# Designing an antibody against a gammaproteobacterial toxin

The target is the toxin component of a toxin-antitoxin system from Gammaproteobacteria.

Target sequence: MPTVMFPYKTLLFEWDTDKYEKVREKHGIAFEEACSVFFDIYEITYADSRFDEMRYVTIGMSDLARLLVIAWTQRNENIRLITAMKAEKSHEQRYRR

Starting antibody Fv, numbered sequentially along each chain: VH: QVQLVQSGAEVKKPGASVKVSCKASGYTFTSYDIHWVRQAPGQGLEWVGWIYPGEGGTFYAQKFRGRVTMTRDTSISTAYMELSRLRSDDTAVYYCAREDFIRDVKTLDYWGRGTLVTVSS VL: QAVLTQPPSVSGAPGQRVTISCTGSSSNIGAGQPVHWYQQLPGTAPKLLIYGNNNRRSGVPDRFSGSKSGTSASLAITGLQAEDEADYYCQSKNLPTMSLVFGGGTQLTVL

Predicted starting complex, target first:
């Protein structure tokens, strides 16, 4: 299925269109908003080793002033977004520790 | 008060692994990220990655992915960095450093004295 | 090649002002990522000097100052003293990799 390439500020993001539509329906988060999280200087990014493919999780504040949790992987020099959702209590505590 | 005490120097052959320890005291070990930074002789600082001792989450610089593993033992307030498949250009002093917020800015505020790892045939 | 570029060396006489540059890109310093500075005296671990572009760590003399503009940062040392002879590193975060990056380091010699 087609990959969208999305420049945002100084970075290049990408995502699968079908996956994005499912995430948008389930979580109500636009991936365009999720891109802004990567510019939060207080963000926390860690590896998620639960999957065969290397994935990362980023917790941070979006440009709509919402705390989001973004799952992503690296493709060459691009950030490939996998999913995005609003932070839950445990994510908030980790972000503000 | 805050101290990071590192294990002693290591001499290894190419292809081996090394595990460096970093024992923390003077603060709550599980609440602050521990970063690892190395410095080859006569060279600059190079970031390796970090571990969060509270949950054990890690993040490694791309250069070291697949060769580095960071762990911790919360019962003795000690972080570890293991580097495998060593080669001569891994010869460096390996530092651990604590990340803290100072006026809401994340920075590496306390450093260990470093552990020299020498890789030679 | 280093993501953050520093001059390999700078020098000055006692009492003079020197500056050390740290040149990044739109994907790190230019994306609003803060710059920190570390001093490394010979044979010792690095020590945090300046954090968040321009804040001195407690105990650092006010003759040390930091600034950031565009894609670059600068460390200034006024009233240069012999004890300032050390290596200096800038550090920021590189957003394409979400990784910490250090400059290549600058050796300061006091003549």
């Amino acid at each position: 299925m087609p990959t969208v390439m999305f420049p945002y500020k100084t970075l290049l993001f990408e995502w699968d269109t079908d996956k994005y539509e499912k995430v948008r329906e389930k979580h109500g988060i636009a991936f365009e908003e999720a891109c802004s999280v990567f510019f939060d200087i207080y963000e926390i990014t860690y590896a998620d080793s639960r999957f065969d493919e290397m994935r990362y999780v980023t917790i941070g504040m979006s440009d709509l002033a919402r705390l989001l949790v973004i799952a992503w992987t690296q493709r060459n020099e691009n950030i490939r977004l996998i999913t995005a959702m609003k932070a839950e209590k445990s994510h908030e505590q980790r972000y503000r520790r | 008060q805050v101290q990071l005490v590192q294990s002693g120097a290591e001499v290894k052959k190419p292809g081996a692994s090394v595990k460096v320890s970093c024992k923390a005291s003077g603060y709550t070990f599980t609440s602050y990220d521990i970063h690892w930074v190395r410095q080859a002789p006569g060279q600059g600082l190079e970031w390796v990655g970090w571990i969060y001792p509270g949950e054990g989450g890690t993040f490694y610089a791309q250069k070291f992915r697949g060769r580095v593993t960071m762990t911790r033992d919360t019962s003795i307030s000690t972080a570890y960095m293991e580097l495998s498949r060593l080669r001569s250009d891994d010869t460096a002093v390996y530092y651990c450093a604590r990340e803290d917020f100072i006026r809401d800015v994340k920075t590496l505020d306390y450093w260990g004295r470093g552990t020299l790892v020498t890789v030679s045939s | 090649q280093a993501v953050l570029t520093q001059p390999p060396s700078v020098s000055g006489a006692p009492g003079q002002r020197v500056t050390i540059s740290c040149t990044g890109s739109s994907s790190n310093i230019g994306a609003g990522q803060p710059v920190h500075w570390y001093q490394q005296l010979p044979g010792t671990a690095p020590k945090l000097l300046i954090y968040g572009n321009n804040n001195r760590r407690s105990g650092v003399p006010d003759r040390f100052s930091g600034s950031k503009s565009g894609t670059s940062a600068s460390l200034a040392i006024t009233g240069l003293q012999a004890e300032d002879e050390a290596d200096y590193y800038c550090q920021s975060k590189n957003l394409p990799t979400m990784s910490l990056v250090f400059g290549g380091g600058t050796q300061l010699t006091v003549l």

All structures and binding effects here are computed, and would need confirming by experiment.

## 1. VH S31->D

Problem: VH S31, in CDR-H1, only grazes target R97. Would VH S31->D bind more weakly than the starting design, or more strongly?

Solution: Probably neither; predicted binding is roughly equal. Despite its complementary charge, the aspartate finds no lasting contact, perhaps because it lies too far out. We keep serine.

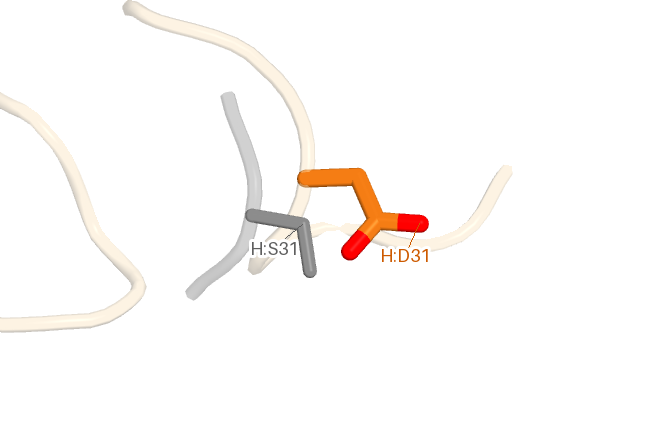
VH S31->D, with the old side chain gray and the new one orange; target residues, blue in close-ups, are too distant to appear here. Each close-up shows one of several predicted models, with close polar atoms joined by dashes; the text counts only contacts that most of the models share.

## 2. VL K93->G/M98->R

Problem: In CDR-L3, VL K93 forms a salt bridge with target E43, while VL M98 rests against target F38, E43 and W72. Does VL K93->G/M98->R bind less or more avidly than the starting design?

Solution: Far less avidly, by prediction, and no reliable bound arrangement emerges. Losing the salt bridge or pushing a charge against aromatic rings could each be responsible. Neither replacement is kept.

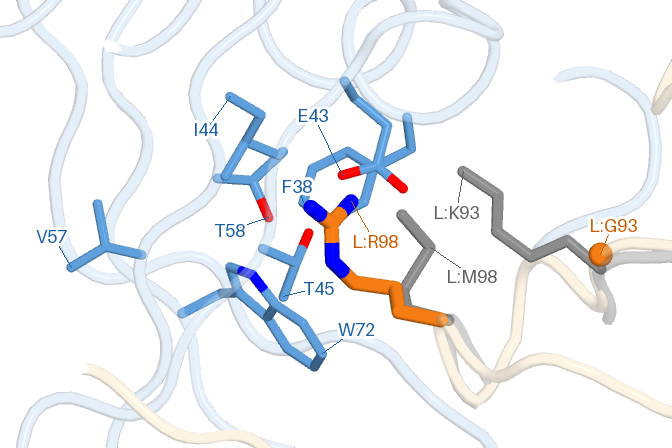
VL K93->G/M98->R laid onto the earlier design's pose, near target F38, E43 and W72.

## 3. VH F59->I/K106->L

Problem: VH F59, in CDR-H2, lies against target T45, Y46 and Y56. VH K106, in CDR-H3, touches target Y42 and hydrogen-bonds to the backbone of target E43. Is VH F59->I/K106->L likely to reinforce the interaction?

Solution: No, it is predicted to be severely undermined, and the antibody cannot be placed with confidence. Isoleucine lacks the broad ring and leucine's side chain cannot donate a hydrogen bond, but we cannot apportion the damage. The starting design stands.

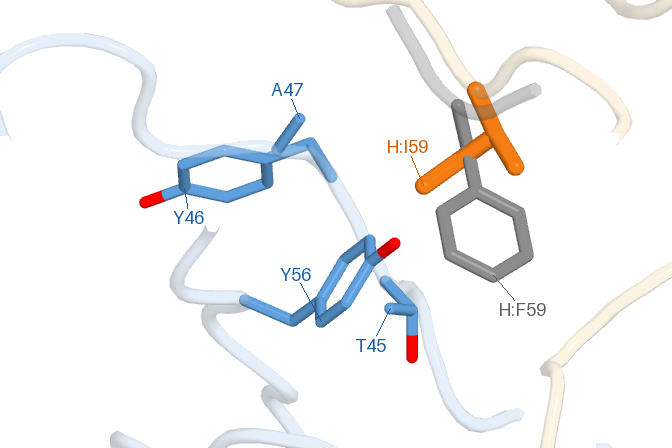
VH F59->I beside target T45, Y46, A47 and Y56.

## 4. VL M98->E

Problem: Return to VL M98, nestled against target F38, E43 and W72. Would VL M98->E alone disrupt binding?

Solution: Yes, modelled binding is badly disrupted, with no dependable pose. Glutamate probably pays twice, by shedding water beside aromatic rings and by approaching the like charge of target E43. Methionine stays.

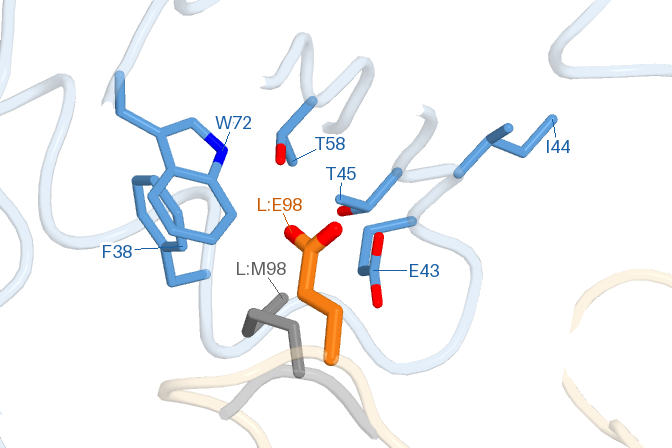
VL M98->E laid onto the earlier design's pose, near target F38, E43 and W72.

## 5. VH T58->F

Problem: VH T58, in CDR-H2, shares a backbone-to-backbone hydrogen bond with target A47. Would VH T58->F make binding weaker or stronger?

Solution: Stronger, the prediction says. The backbone bond survives, the ring adds packing against target A47, and framework residue VH R65 now leans on target Y56. The likely benefit is extra nonpolar contact around an existing hydrogen bond. This becomes the best design so far.

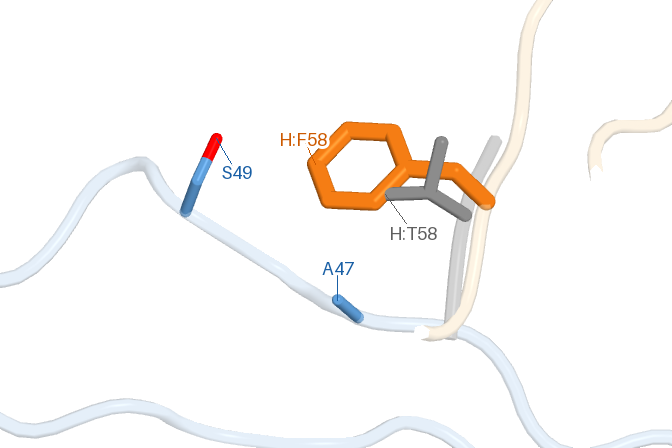
VH T58->F beside target A47 and S49.

## 6. VH Y52->Q/F58->W

Problem: In CDR-H2, VH Y52 lies against target R94, and VH F58 against target A47. Can you tell whether VH Y52->Q/F58->W binds less or more avidly than the best design so far?

Solution: More avidly, as computed. Glutamine hydrogen-bonds to target R94, while tryptophan keeps both interactions with target A47 and also reaches target M54. Either the polar bond or the larger ring could explain the gain. We carry both forward.

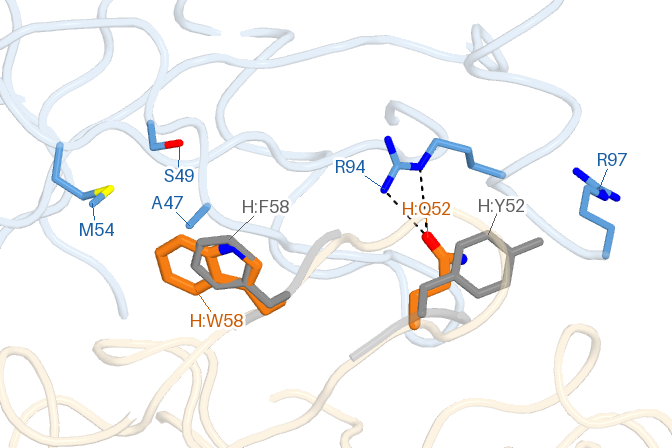
VH Y52->Q/F58->W with target A47, S49, M54, R94 and R97.

## 7. VH G57->Q

Problem: VH G57, also in CDR-H2, scarcely reaches target Y46 and R94. Is VH G57->Q likely to reinforce the interaction?

Solution: Yes, we expect it to be reinforced. Glutamine settles against target Y46 and hydrogen-bonds to target R94. That arginine gains a salt bridge with VH D33, while losing its hydrogen bond to VH Q52 and its packing with VH E55. Filling unused space apparently outweighs those losses, and this is now the best design so far.

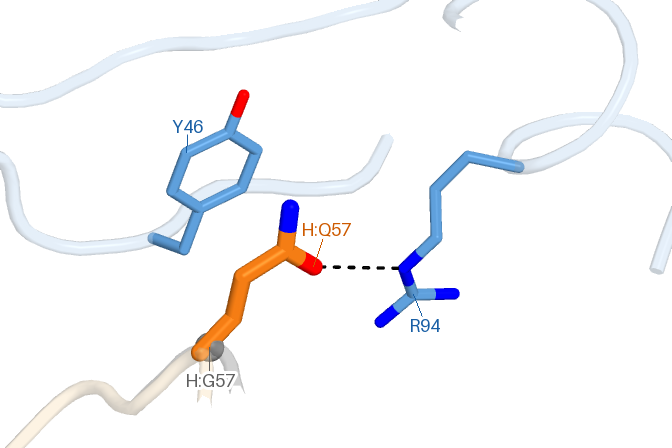
VH G57->Q beside target Y46 and R94.

## 8. VH W50->Q

Problem: VH W50, in CDR-H2, presses against target Y46. Would VH W50->Q disrupt binding?

Solution: No, predicted binding looks undisturbed. Glutamine makes no stable contact, VH F59 leaves target Y46, and salt bridges from VH D33 to target R94 and VH E55 to target R97 disappear. New contacts from VL S26 to target T10 and VL P96 to target Q74 may compensate, though they hardly explain such tolerance. We retain tryptophan.

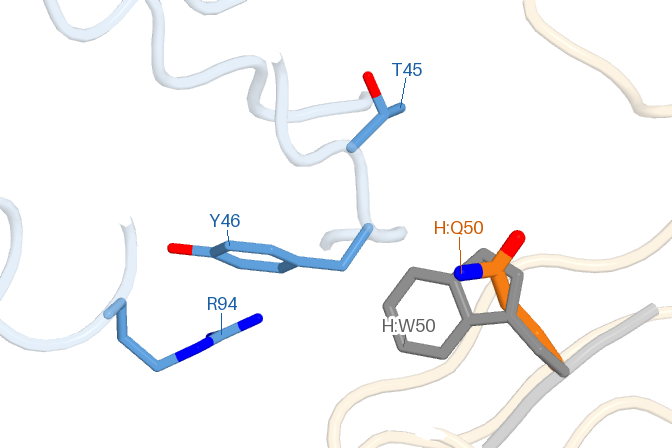
VH W50->Q with target T45, Y46 and R94.

## 9. VH K106->R/VL S27->N

Problem: VH K106 hydrogen-bonds to the backbone of target E43, and VL S27, in CDR-L1, brushes target T10. Would VH K106->R/VL S27->N weaken binding or strengthen it?

Solution: Probably neither; the predictions are about level. Arginine bonds instead to the backbone of target Y42 and Y95 and touches target I44, while asparagine hydrogen-bonds to target T10. Packing grows elsewhere too, so the contacts leave the tie unexplained. Neither replacement is adopted.

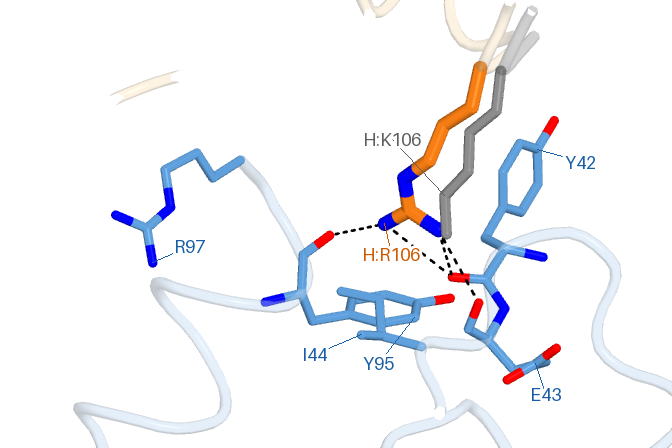
VH K106->R among target Y42, E43, I44, Y95 and R97.

## 10. VH F59->T

Problem: The ring of VH F59 spans target T45, Y46 and Y56. Does VH F59->T bind less or more avidly than the best design so far?

Solution: Less avidly, in the model. Threonine hydrogen-bonds to the backbone of target T45 but gives up the ring's packing, and VH E55 loses its salt bridge to target R97. One polar bond and some added VL contacts seem a poor exchange for covering two tyrosines. Phenylalanine stays.

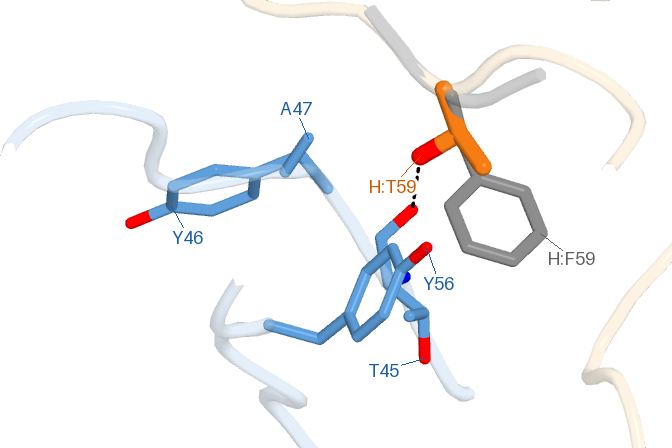
VH F59->T beside target T45, Y46, A47 and Y56.

## 11. VH Q52->Y

Problem: VH Q52 now only skims target R94 and R97. Is restoring the original residue with VH Q52->Y likely to reinforce the interaction?

Solution: No, predicted binding is left much as it is. Tyrosine rests on target R94 and a little packing appears elsewhere, but the salt bridge from VH E55 to target R97 goes. With VH Q57 already engaging target R94, either residue seems to serve. We keep glutamine.

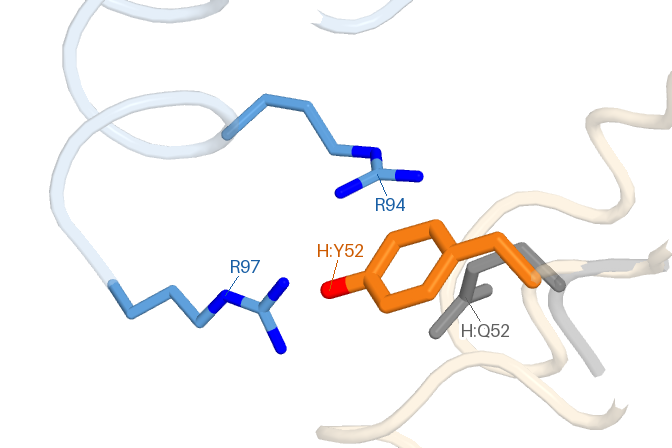
VH Q52->Y near target R94 and R97.

## 12. VH F101->Y

Problem: VH F101, in CDR-H3, sits against target Y42. Would VH F101->Y disrupt binding?

Solution: No, computed binding is about the same. The ring meets target Y42 as before, and the added hydroxyl appears to find no partner. Phenylalanine remains.

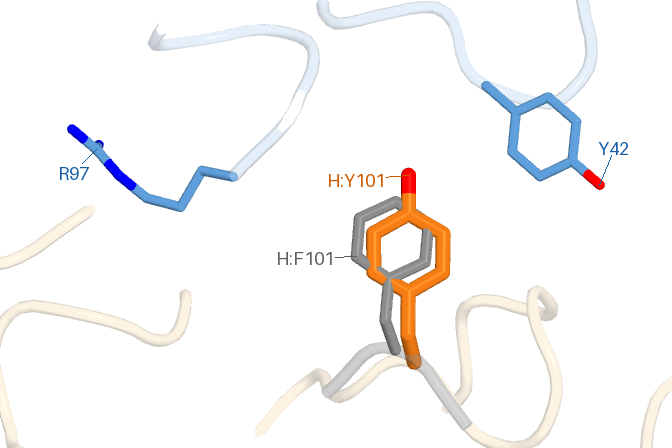
VH F101->Y with target Y42 and R97.

## 13. VH W58->T

Problem: VH W58 covers target A47 and M54 and bonds to the former through its backbone. Would the reversion VH W58->T bind more weakly or more strongly?

Solution: Much more weakly, by prediction. The backbone bond persists, but the side-chain packing vanishes. This isolates the ring's contribution and, together with design 11, suggests that tryptophan drives the gain in design 6. We keep it.

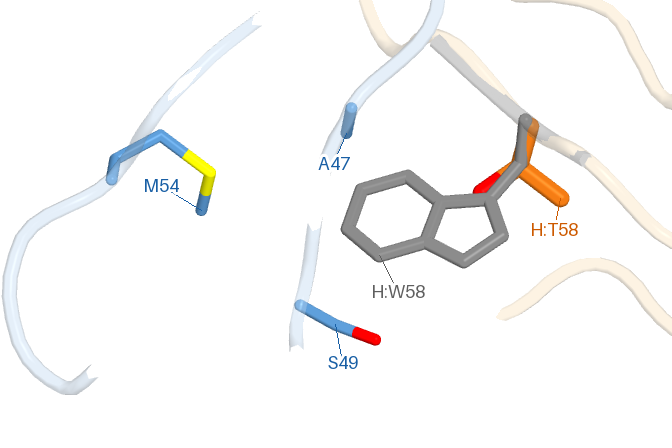
VH W58->T beside target A47, S49 and M54.

## 14. VL P96->R

Problem: VL P96, in CDR-L3, touches target L11. Would you expect VL P96->R to bind less or more avidly?

Solution: About equally avidly, as modelled. Arginine trades that nonpolar contact for a salt bridge with target E77, and VL S26 gains packing against target T10. The exchange seems to balance, so proline stays.

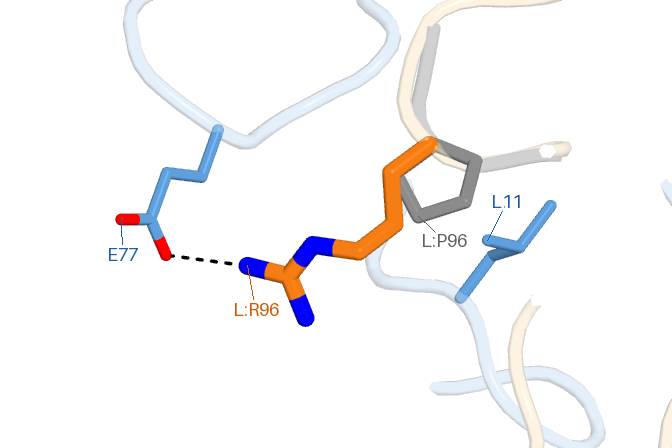
VL P96->R near target L11 and E77.

## 15. VL S26->T

Problem: VL S26, in CDR-L1, makes a backbone hydrogen bond to target T10. Is VL S26->T likely to reinforce the interaction?

Solution: No, expected binding hardly moves. Threonine preserves the bond and adds packing against target T10, but one methyl group is probably too little to matter. We retain serine.

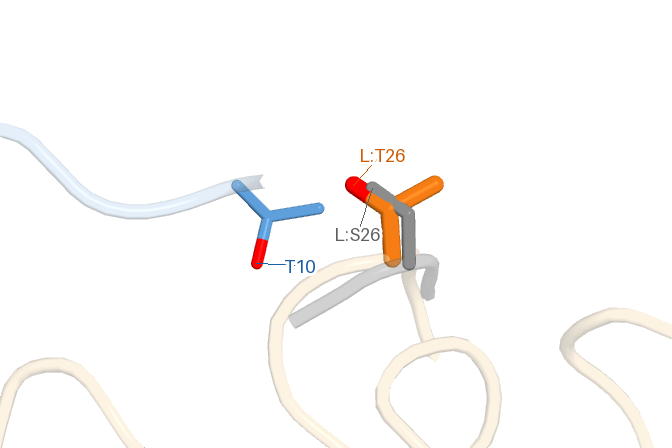
VL S26->T beside target T10.

## 16. VL L95->E

Problem: VL L95, in CDR-L3, tucks against target L11 and F39. Would VL L95->E disrupt binding?

Solution: Yes, predicted binding falls sharply, leaving no trustworthy pose. A carboxylate is presumably costly to bury against these nonpolar side chains. Leucine stays.

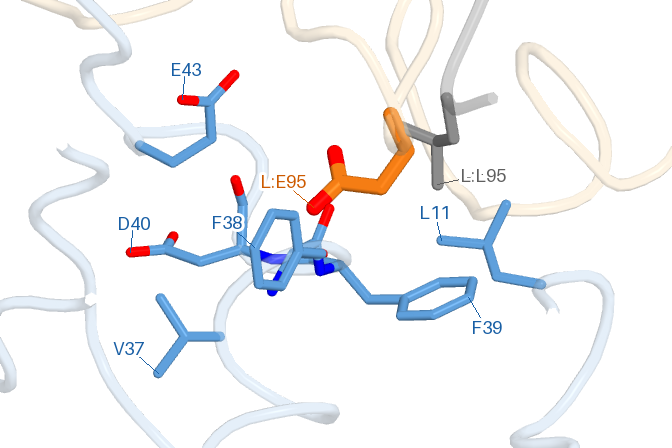
VL L95->E laid onto the earlier design's pose, near target L11, F38, F39 and D40.

## What the predictions favor

The best overall is design 7, which carries VH Y52->Q/G57->Q/T58->W and is predicted to bind far better than the start, with a confidently modelled interface.

Final sequence: VH: QVQLVQSGAEVKKPGASVKVSCKASGYTFTSYDIHWVRQAPGQGLEWVGWIQPGEGQWFYAQKFRGRVTMTRDTSISTAYMELSRLRSDDTAVYYCAREDFIRDVKTLDYWGRGTLVTVSS VL: QAVLTQPPSVSGAPGQRVTISCTGSSSNIGAGQPVHWYQQLPGTAPKLLIYGNNNRRSGVPDRFSGSKSGTSASLAITGLQAEDEADYYCQSKNLPTMSLVFGGGTQLTVL

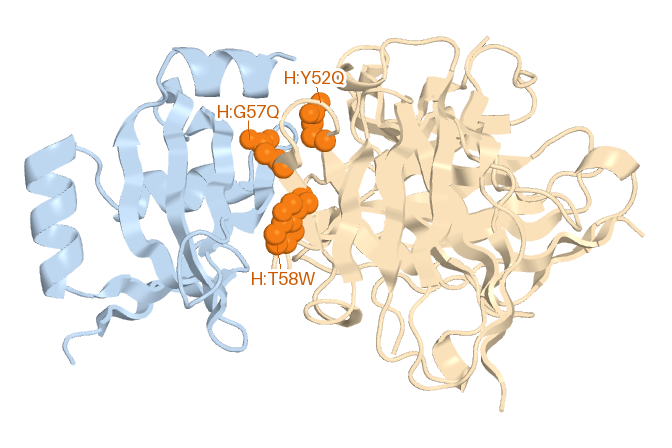
The final complex, with the target pale blue, the antibody pale orange and the side chains that differ from the start as orange spheres.

Along the target strand bearing T45, Y46 and A47, the predictions favor broad side chains from CDR-H2. VH 58 wants a large aromatic, with tryptophan reaching target A47 and M54. VH 59 prefers phenylalanine against target Y46 and Y56, and VH 57 benefits from a glutamine that links target Y46 and R94.

On the target patch formed by L11, F38, F39 and W72, they favor nonpolar VL L95 and M98. The salt bridge from VL K93 to target E43 is prudent to keep, though that position is never changed alone. VH 31, 50, 52, 101 and 106 and VL 26, 27 and 96 each tolerate an alternative without clear benefit, even where contacts are added.

For the best predicted binding, avoid glutamate at VL 95 and 98, and avoid trading the rings at VH 58 and 59 for small side chains such as threonine.